# Editing a nanobody against PqqD

The starting design was a 115-residue nanobody (VHH) directed at coenzyme PQQ synthesis protein D (PqqD) from Synechococcales.

Target sequence: MNSTPESCTYKRNPKAIFTDLDGETALFQSETCDYLILNSTGSEIWQLLKSPLTANEICDKLTDAYEVDPANCRSEVDAFLSIAIEKEVIQS

Starting nanobody: EVQLVESGGGLVQAGESLRLSCAASGSISSIRGAGWYRQPPGKQREGVAAIISKDIILYAESVKGRFAISKANAKNTVYLQMNSLRPEDTAVYYCKVDDRYGTYWGQGTQVTVSS

Predicted structure:
Amino acid sequence: MNSTPESCTYKRNPKAIFTDLDGETALFQSETCDYLILNSTGSEIWQLLKSPLTANEICDKLTDAYEVDPANCRSEVDAFLSIAIEKEVIQS
Amino acid sequence: EVQLVESGGGLVQAGESLRLSCAASGSISSIRGAGWYRQPPGKQREGVAAIISKDIILYAESVKGRFAISKANAKNTVYLQMNSLRPEDTAVYYCKVDDRYGTYWGQGTQVTVSS
Repeated sequence: MNSTPESCTYKRNPKAIFTDLDGETALFQSETCDYLILNSTGSEIWQLLKSPLTANEICDKLTDAYEVDPANCRSEVDAFLSIAIEKEVIQS
Repeated sequence: EVQLVESGGGLVQAGESLRLSCAASGSISSIRGAGWYRQPPGKQREGVAAIISKDIILYAESVKGRFAISKANAKNTVYLQMNSLRPEDTAVYYCKVDDRYGTYWGQGTQVTVSS
């Protein structure tokens, strides 16, 4: 086991392709032939994930960079990570 | 409120062609991305083809060279041309469309390919 359940680290799937779509990120998973168009929050999280991070680390970076409520930030981060795993554009 | 209506499905023999249409109605803005998905009997839904703004087009390996996705922006309609159909292409086909405000799904159209 490379990690415990309590320290899940998220990283980009190398098979996910991304491109700019009018200032937001479009992700594409070439094996599943599925796509995901990210909003501005999701696009920021994607940028942060050029290095593996936990959900807490993602939240810390967002709250350090923006004036956001930490509870709302964690909720949005969790929602993004859930969808991105389902679409197989990130790995845990 | 946006609604997607798929049409063009049906029963065909192997080797024949079908053209699926997905027409968006209501207050849809410009389409940013669209895709076709299918759910074979007893299996999970899988991606078939996608077209993203700036005309990036991708296909599942199993349909590459046989299927073609396109869109007609003036009609807010997405198409899937399906050639050289095989029994394993049998599925309910769904379209997905993204505009600036949301992601929308159709209710699906049945495609059945007999041997």

Numbering runs sequentially along each chain and follows no antibody scheme. All structures and binding effects here were computed, and none was measured.

The nanobody sat against the target's strands, around Tyr35. Binder Gly33 and Ala34 in CDR1 made backbone hydrogen bonds to that residue, while Ala50 and Ile52 in CDR2 and Lys96 and Asp98 in CDR3 pressed against it. Salt bridges joined binder Arg32, Lys96 and Arg100 to target Glu24, Asp34 and Asp22, respectively. Each round edited the best design so far, called the parent.

## Round 1: R32Q+Y59R

R32Q+Y59R likely made the nanobody a looser binder than the parent. Arg32 in CDR1 had lain against target Leu21 and Ile37 and paired with Glu24, whereas Tyr59 in CDR2 only grazed target Cys33. The variant could not be placed reliably. Glutamine cannot form a salt bridge, a plausible cost, but the two edits were not separated.

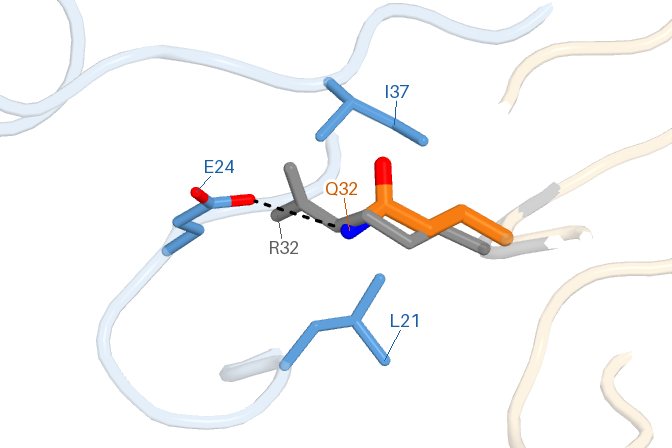
R32Q is shown near target Leu21, Glu24 and Ile37, with the old side chain gray, the new one orange and target residues blue. In every panel, a dashed line is a polar contact in that particular model; a bond that most other predictions lack is treated as absent in the text.

## Round 2: V97I

V97I left the predicted stability of the complex about unchanged. Val97 in CDR3 had only brushed target Tyr35, and the slightly larger isoleucine made no lasting contact. This side chain appeared to contribute little, and the edit was not kept.

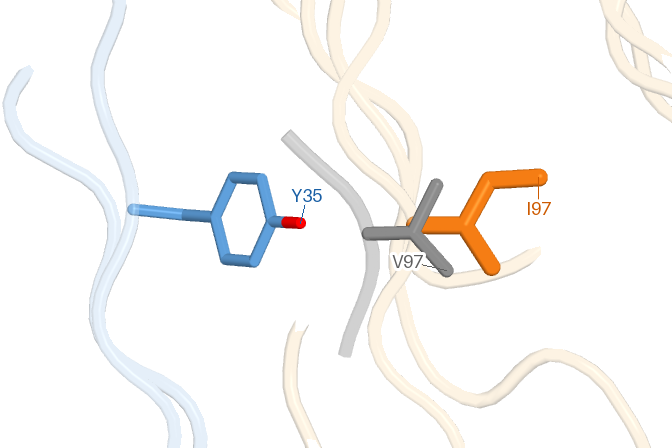
V97I is shown with target Tyr35.

## Round 3: D98L

Once D98L was made, the binder was expected to grip the target far more loosely than the parent. Asp98 in CDR3 had hydrogen-bonded to target Tyr35 and rested against it and Ile37. Leucine is similar in size, but its side chain cannot hydrogen-bond. No dependable pose emerged, suggesting that the polar contact mattered.

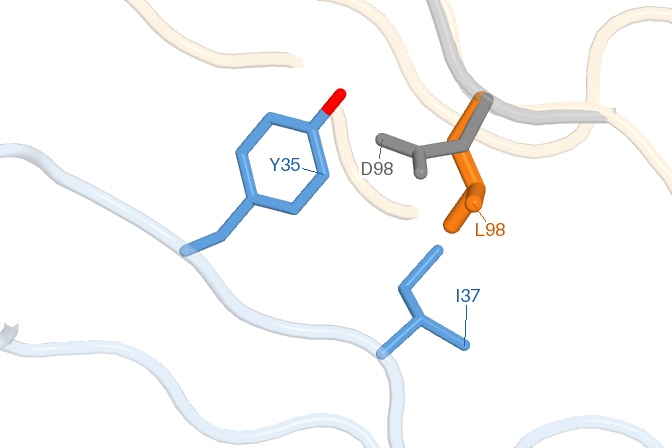
D98L is laid onto the parent's pose beside target Tyr35 and Ile37.

## Round 4: R32D

With R32D installed, the nanobody was predicted to be a far inferior binder, and its placement became uncertain. Aspartate put a negative charge where arginine had paired with target Glu24, and it lacks the long stem that had reached Leu21 and Ile37. Repulsion and lost packing may both have contributed.

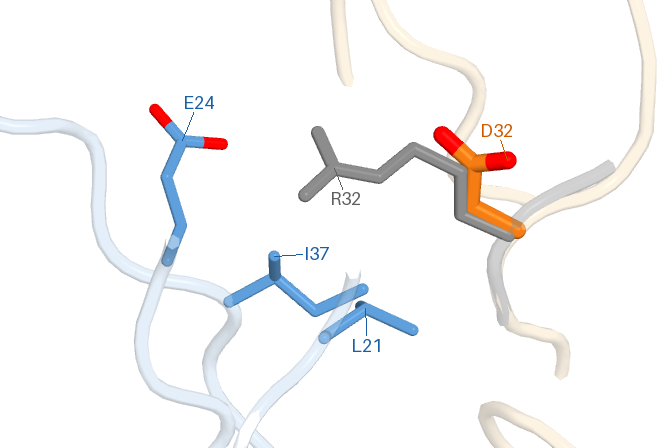
R32D is overlaid on the parent's pose near target Leu21, Glu24 and Ile37.

## Round 5: D98M+R100K

For the D98M+R100K variant, predicted affinity declined sharply. Methionine gave up the aspartate's hydrogen bond to target Tyr35, while lysine kept the positive charge with which Arg100 in CDR3 had engaged target Asp22. No reliable pose was found. The result resembled D98L, although a cost from R100K could not be excluded.

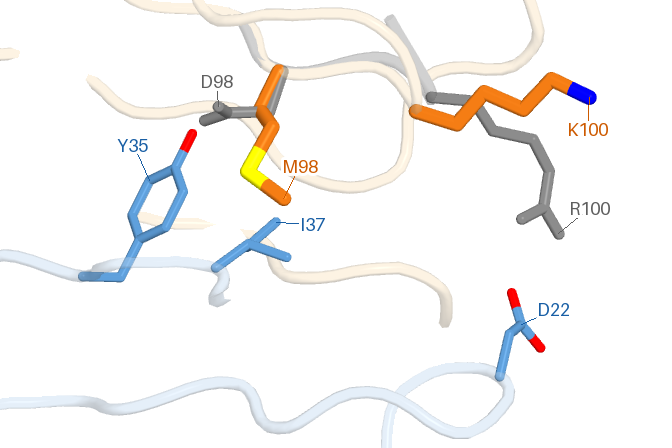
D98M+R100K is laid onto the parent's pose with target Asp22, Tyr35 and Ile37.

## Round 6: D98S

After D98S, the complex was predicted to form more readily. Serine lost the contact with target Ile37, but retained the hydrogen bond and packing with Tyr35 and added a backbone hydrogen bond to it. A small polar side chain may have let CDR3 settle more closely against the target. This variant became the parent.

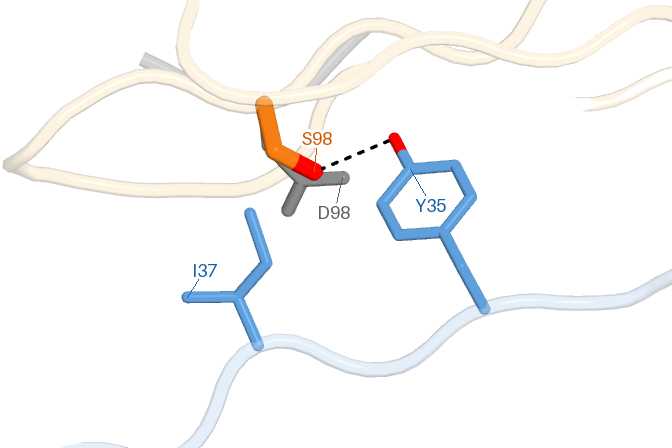
D98S is shown beside target Tyr35 and Ile37.

## Round 7: G33P+S98G

G33P+S98G likely made the nanobody a much looser binder. Gly33 and Ser98 had both hydrogen-bonded to target Tyr35. Proline stiffens the backbone and has no amide hydrogen to donate, while glycine lacks serine's hydroxyl. Either edit could explain why the variant found no convincing pose.

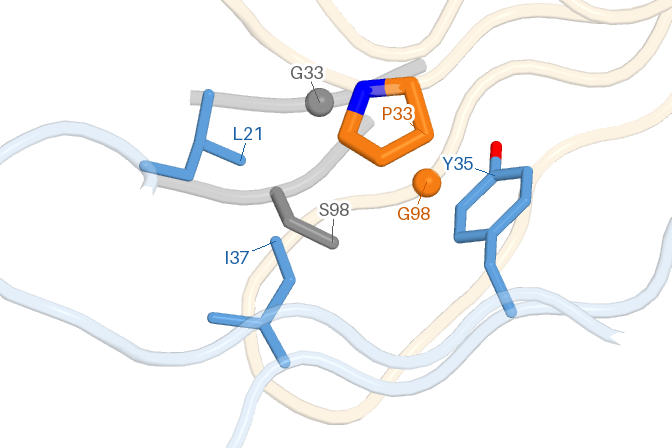
G33P+S98G is shown near target Leu21, Tyr35 and Ile37.

## Round 8: I52L

I52L greatly destabilized the modelled complex. In the parent, Ile52 in CDR2 nestled among target Leu21, Ala26, Phe28, Tyr35 and Ile37, but the leucine variant could not be positioned with confidence. The two side chains are equally large and branch at different carbons, so this hydrophobic patch probably selected for shape.

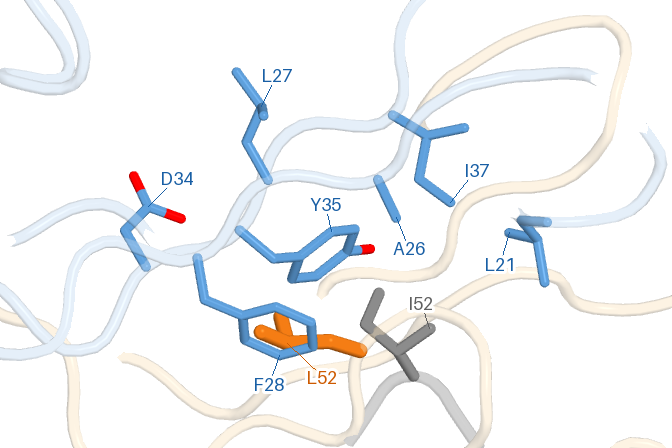
I52L is overlaid on the parent's pose among target residues including Leu21, Ala26, Phe28, Tyr35 and Ile37.

## Round 9: G35R

Once G35R was made, the predicted grip was far looser than the parent's. Binder Gly35 in CDR1 had been in slight contact with target Tyr35, and the variant had no trustworthy pose. There was probably too little room here for a long, charged side chain.

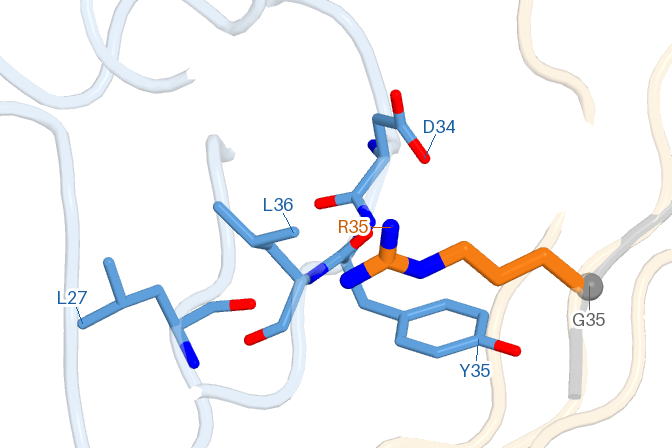
G35R is laid onto the parent's pose near target Leu27, Asp34, Tyr35 and Leu36.

## Round 10: L58Y

With L58Y installed, the nanobody was predicted to be a superior binder. Leu58 in CDR2 had leaned on target Phe28, and tyrosine kept that contact while also reaching Ile17. The broader aromatic ring plausibly covered more of this hydrophobic surface. The edit was carried forward.

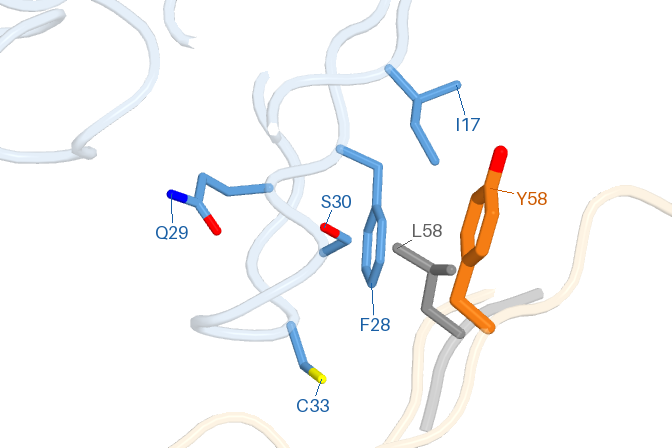
L58Y is shown with nearby target residues, including Ile17 and Phe28.

## Round 11: S30R+I56K

For the S30R+I56K variant, predicted affinity improved. Binder position 30 in CDR1 had no persistent target contact before or after, and Lys56 in CDR2 rested on target Thr19 as isoleucine had. The contacts therefore did not explain the gain. Added positive charge might suit this acidic target, but neither edit was tested alone. Both entered the parent.

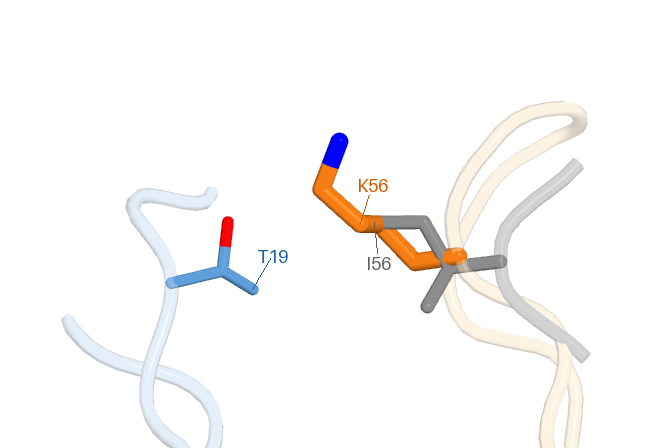
I56K is shown beside target Thr19.

## Round 12: G33I+S98F

After G33I+S98F, the complex was expected to form far less readily. Ile33 lay against target Leu21 and Tyr35, and Phe98 against target Tyr35 and Ile37, but the hydrogen bonds from both positions vanished. Binder Tyr37 moved its contacts from target Asp34 to Cys33, while binder Arg32 left target Ile37 and gained a salt bridge with Asp22. The new packing apparently could not make up for the lost bonds, though the blame could not be divided between the edits.

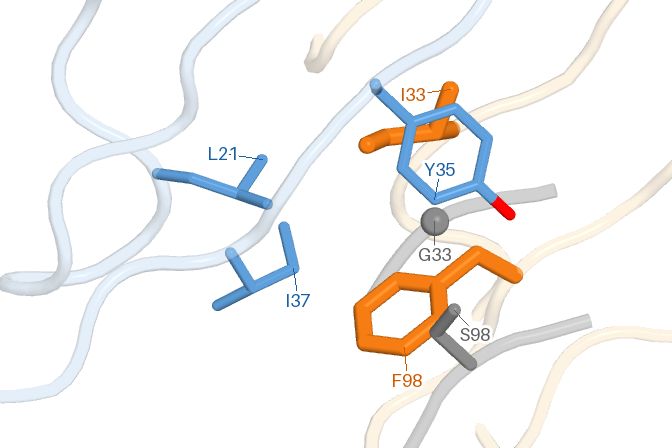
G33I+S98F is shown with target Leu21, Tyr35 and Ile37.

## Round 13: S98W

S98W likely made the nanobody a far looser binder than the parent. The small serine that hydrogen-bonded to target Tyr35 gave way to the bulkiest side chain, and no credible pose remained. Tryptophan probably crowded the site and could not reproduce serine's bonding geometry.

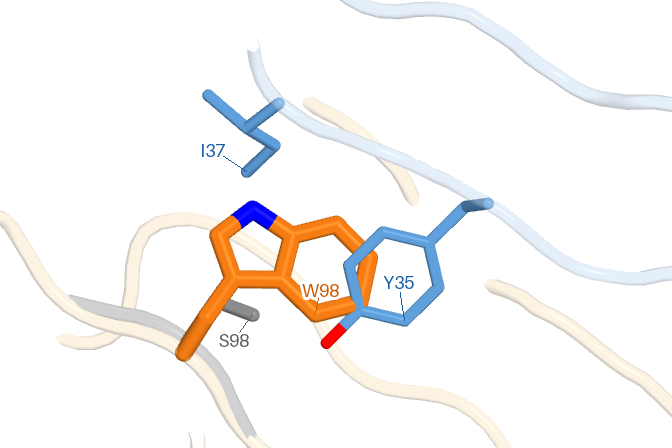
S98W is overlaid on the parent's pose beside target Tyr35 and Ile37.

## Round 14: S53G+I57T

S53G+I57T stabilized the modelled complex. Neither CDR2 position had been in steady contact with the target. Afterward, Gly53 just skimmed target Leu21 and Thr57 still made no regular contact. A change in loop shape or flexibility was possible, but the contacts offered little explanation and did not single out either edit. The pair was kept.

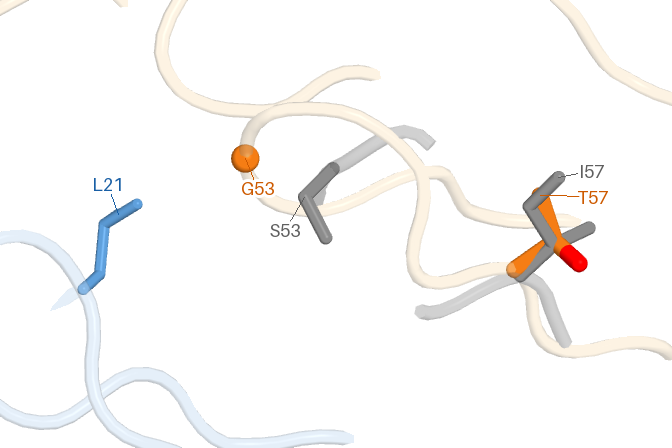
S53G+I57T is shown with target Leu21.

## Round 15: S98D

Once S98D was made, the binder was predicted to grip about as tightly as the parent. Aspartate kept a hydrogen bond to target Tyr35 and regained contact with Ile37, but lost the backbone hydrogen bond. Serine's advantage in round 6 may thus have depended on the rest of the design, which had since changed. The parent kept Ser98.

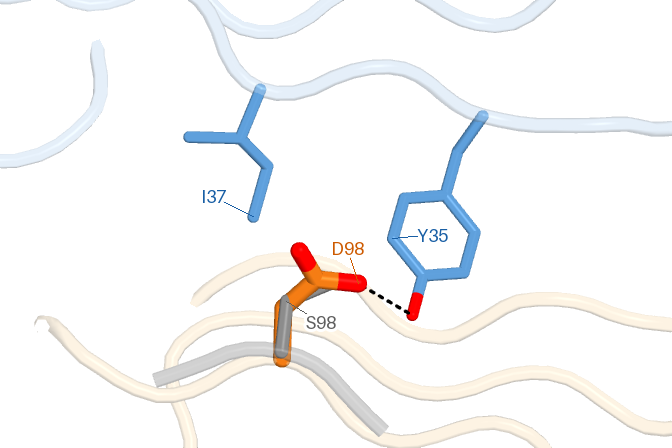
S98D is shown beside target Tyr35 and Ile37.

## Round 16: K96Y+S98L

With K96Y+S98L installed, the nanobody was predicted to be a far inferior binder. Lys96 had paired with target Asp34 and touched Tyr35, though it lay near the like-charged target Lys87. Tyrosine removed both attraction and repulsion, and leucine removed the hydroxyl of binder Ser98. The pose was unresolved. Since Leu98 had already fared badly alone, this said little about Lys96 itself.

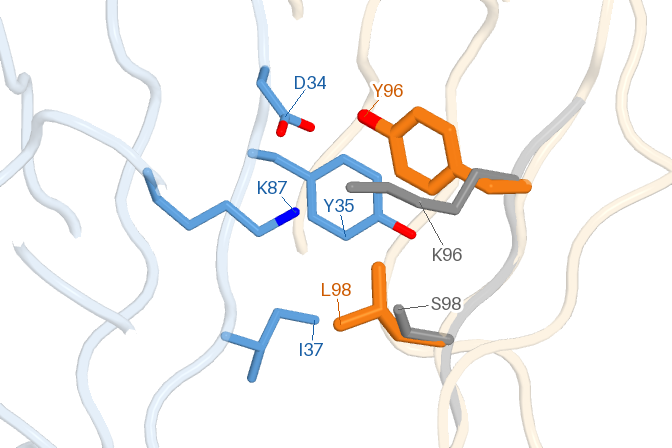
K96Y+S98L is laid onto the parent's pose near target Asp34, Tyr35, Ile37 and Lys87.

## Round 17: G35R

For G35R, now made on the updated parent, predicted affinity declined steeply. Where glycine had grazed target Tyr35, arginine hydrogen-bonded to the backbone of target Ser30 and lay against it and Glu31. The pose shifted, however, parting binder Tyr37 from target Asp34 and binder Ala50 from target Tyr35. As in round 9, arginine seemed not to fit the original arrangement.

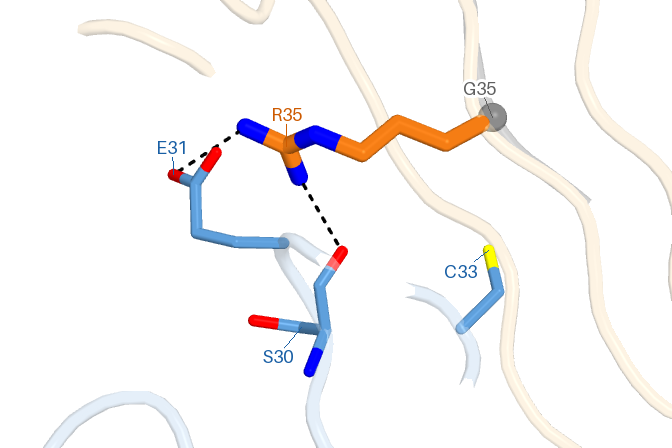
G35R is shown with the old binder laid onto the new pose, near target Ser30, Glu31 and Cys33.

## The final design

The best design came from round 14 and carried S30R+S53G+I56K+I57T+L58Y+D98S. It was predicted to bind far better than the starting nanobody, with a confidently modelled interface.

Final nanobody: EVQLVESGGGLVQAGESLRLSCAASGSISRIRGAGWYRQPPGKQREGVAAIIGKDKTYYAESVKGRFAISKANAKNTVYLQMNSLRPEDTAVYYCKVSDRYGTYWGQGTQVTVSS

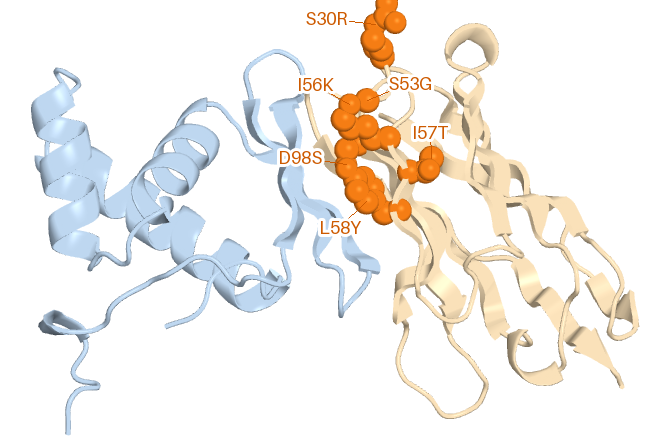
The final complex is shown with the target pale blue, the binder pale orange and the side chains that differ from the start as orange spheres.

## What this target wants from a binder

The predictions favor an interface built around target Tyr35, hydrogen-bonded by the backbone of binder Gly33 and by a small polar residue at binder position 98. Serine and aspartate both served there, with serine ahead in one comparison and level in the other.

Next to this center, they favor well-fitted hydrophobic contacts, with binder Ile52 against target Ala26 and Tyr35, and binder Ala50 and the aromatic Tyr58 against target Phe28. Arginine suits binder position 32, where it meets both target Glu24 and the nonpolar Leu21 and Ile37. Binder Lys96 and framework Tyr37 engage target Asp34, though neither was edited alone. Around these, binder Lys56 touches target Thr19, Gly47 makes a backbone hydrogen bond with target Thr32, and Ala60 meets target Cys33.

The predictions argue against hydrophobic or bulky side chains at binder position 98, an acidic residue at 32, arginine in place of Gly35, and even leucine in place of Ile52. Gly33 is best retained too, although it was changed only alongside position 98. New contacts did not help when they came at the expense of the hydrogen bonds to target Tyr35 and Asp34.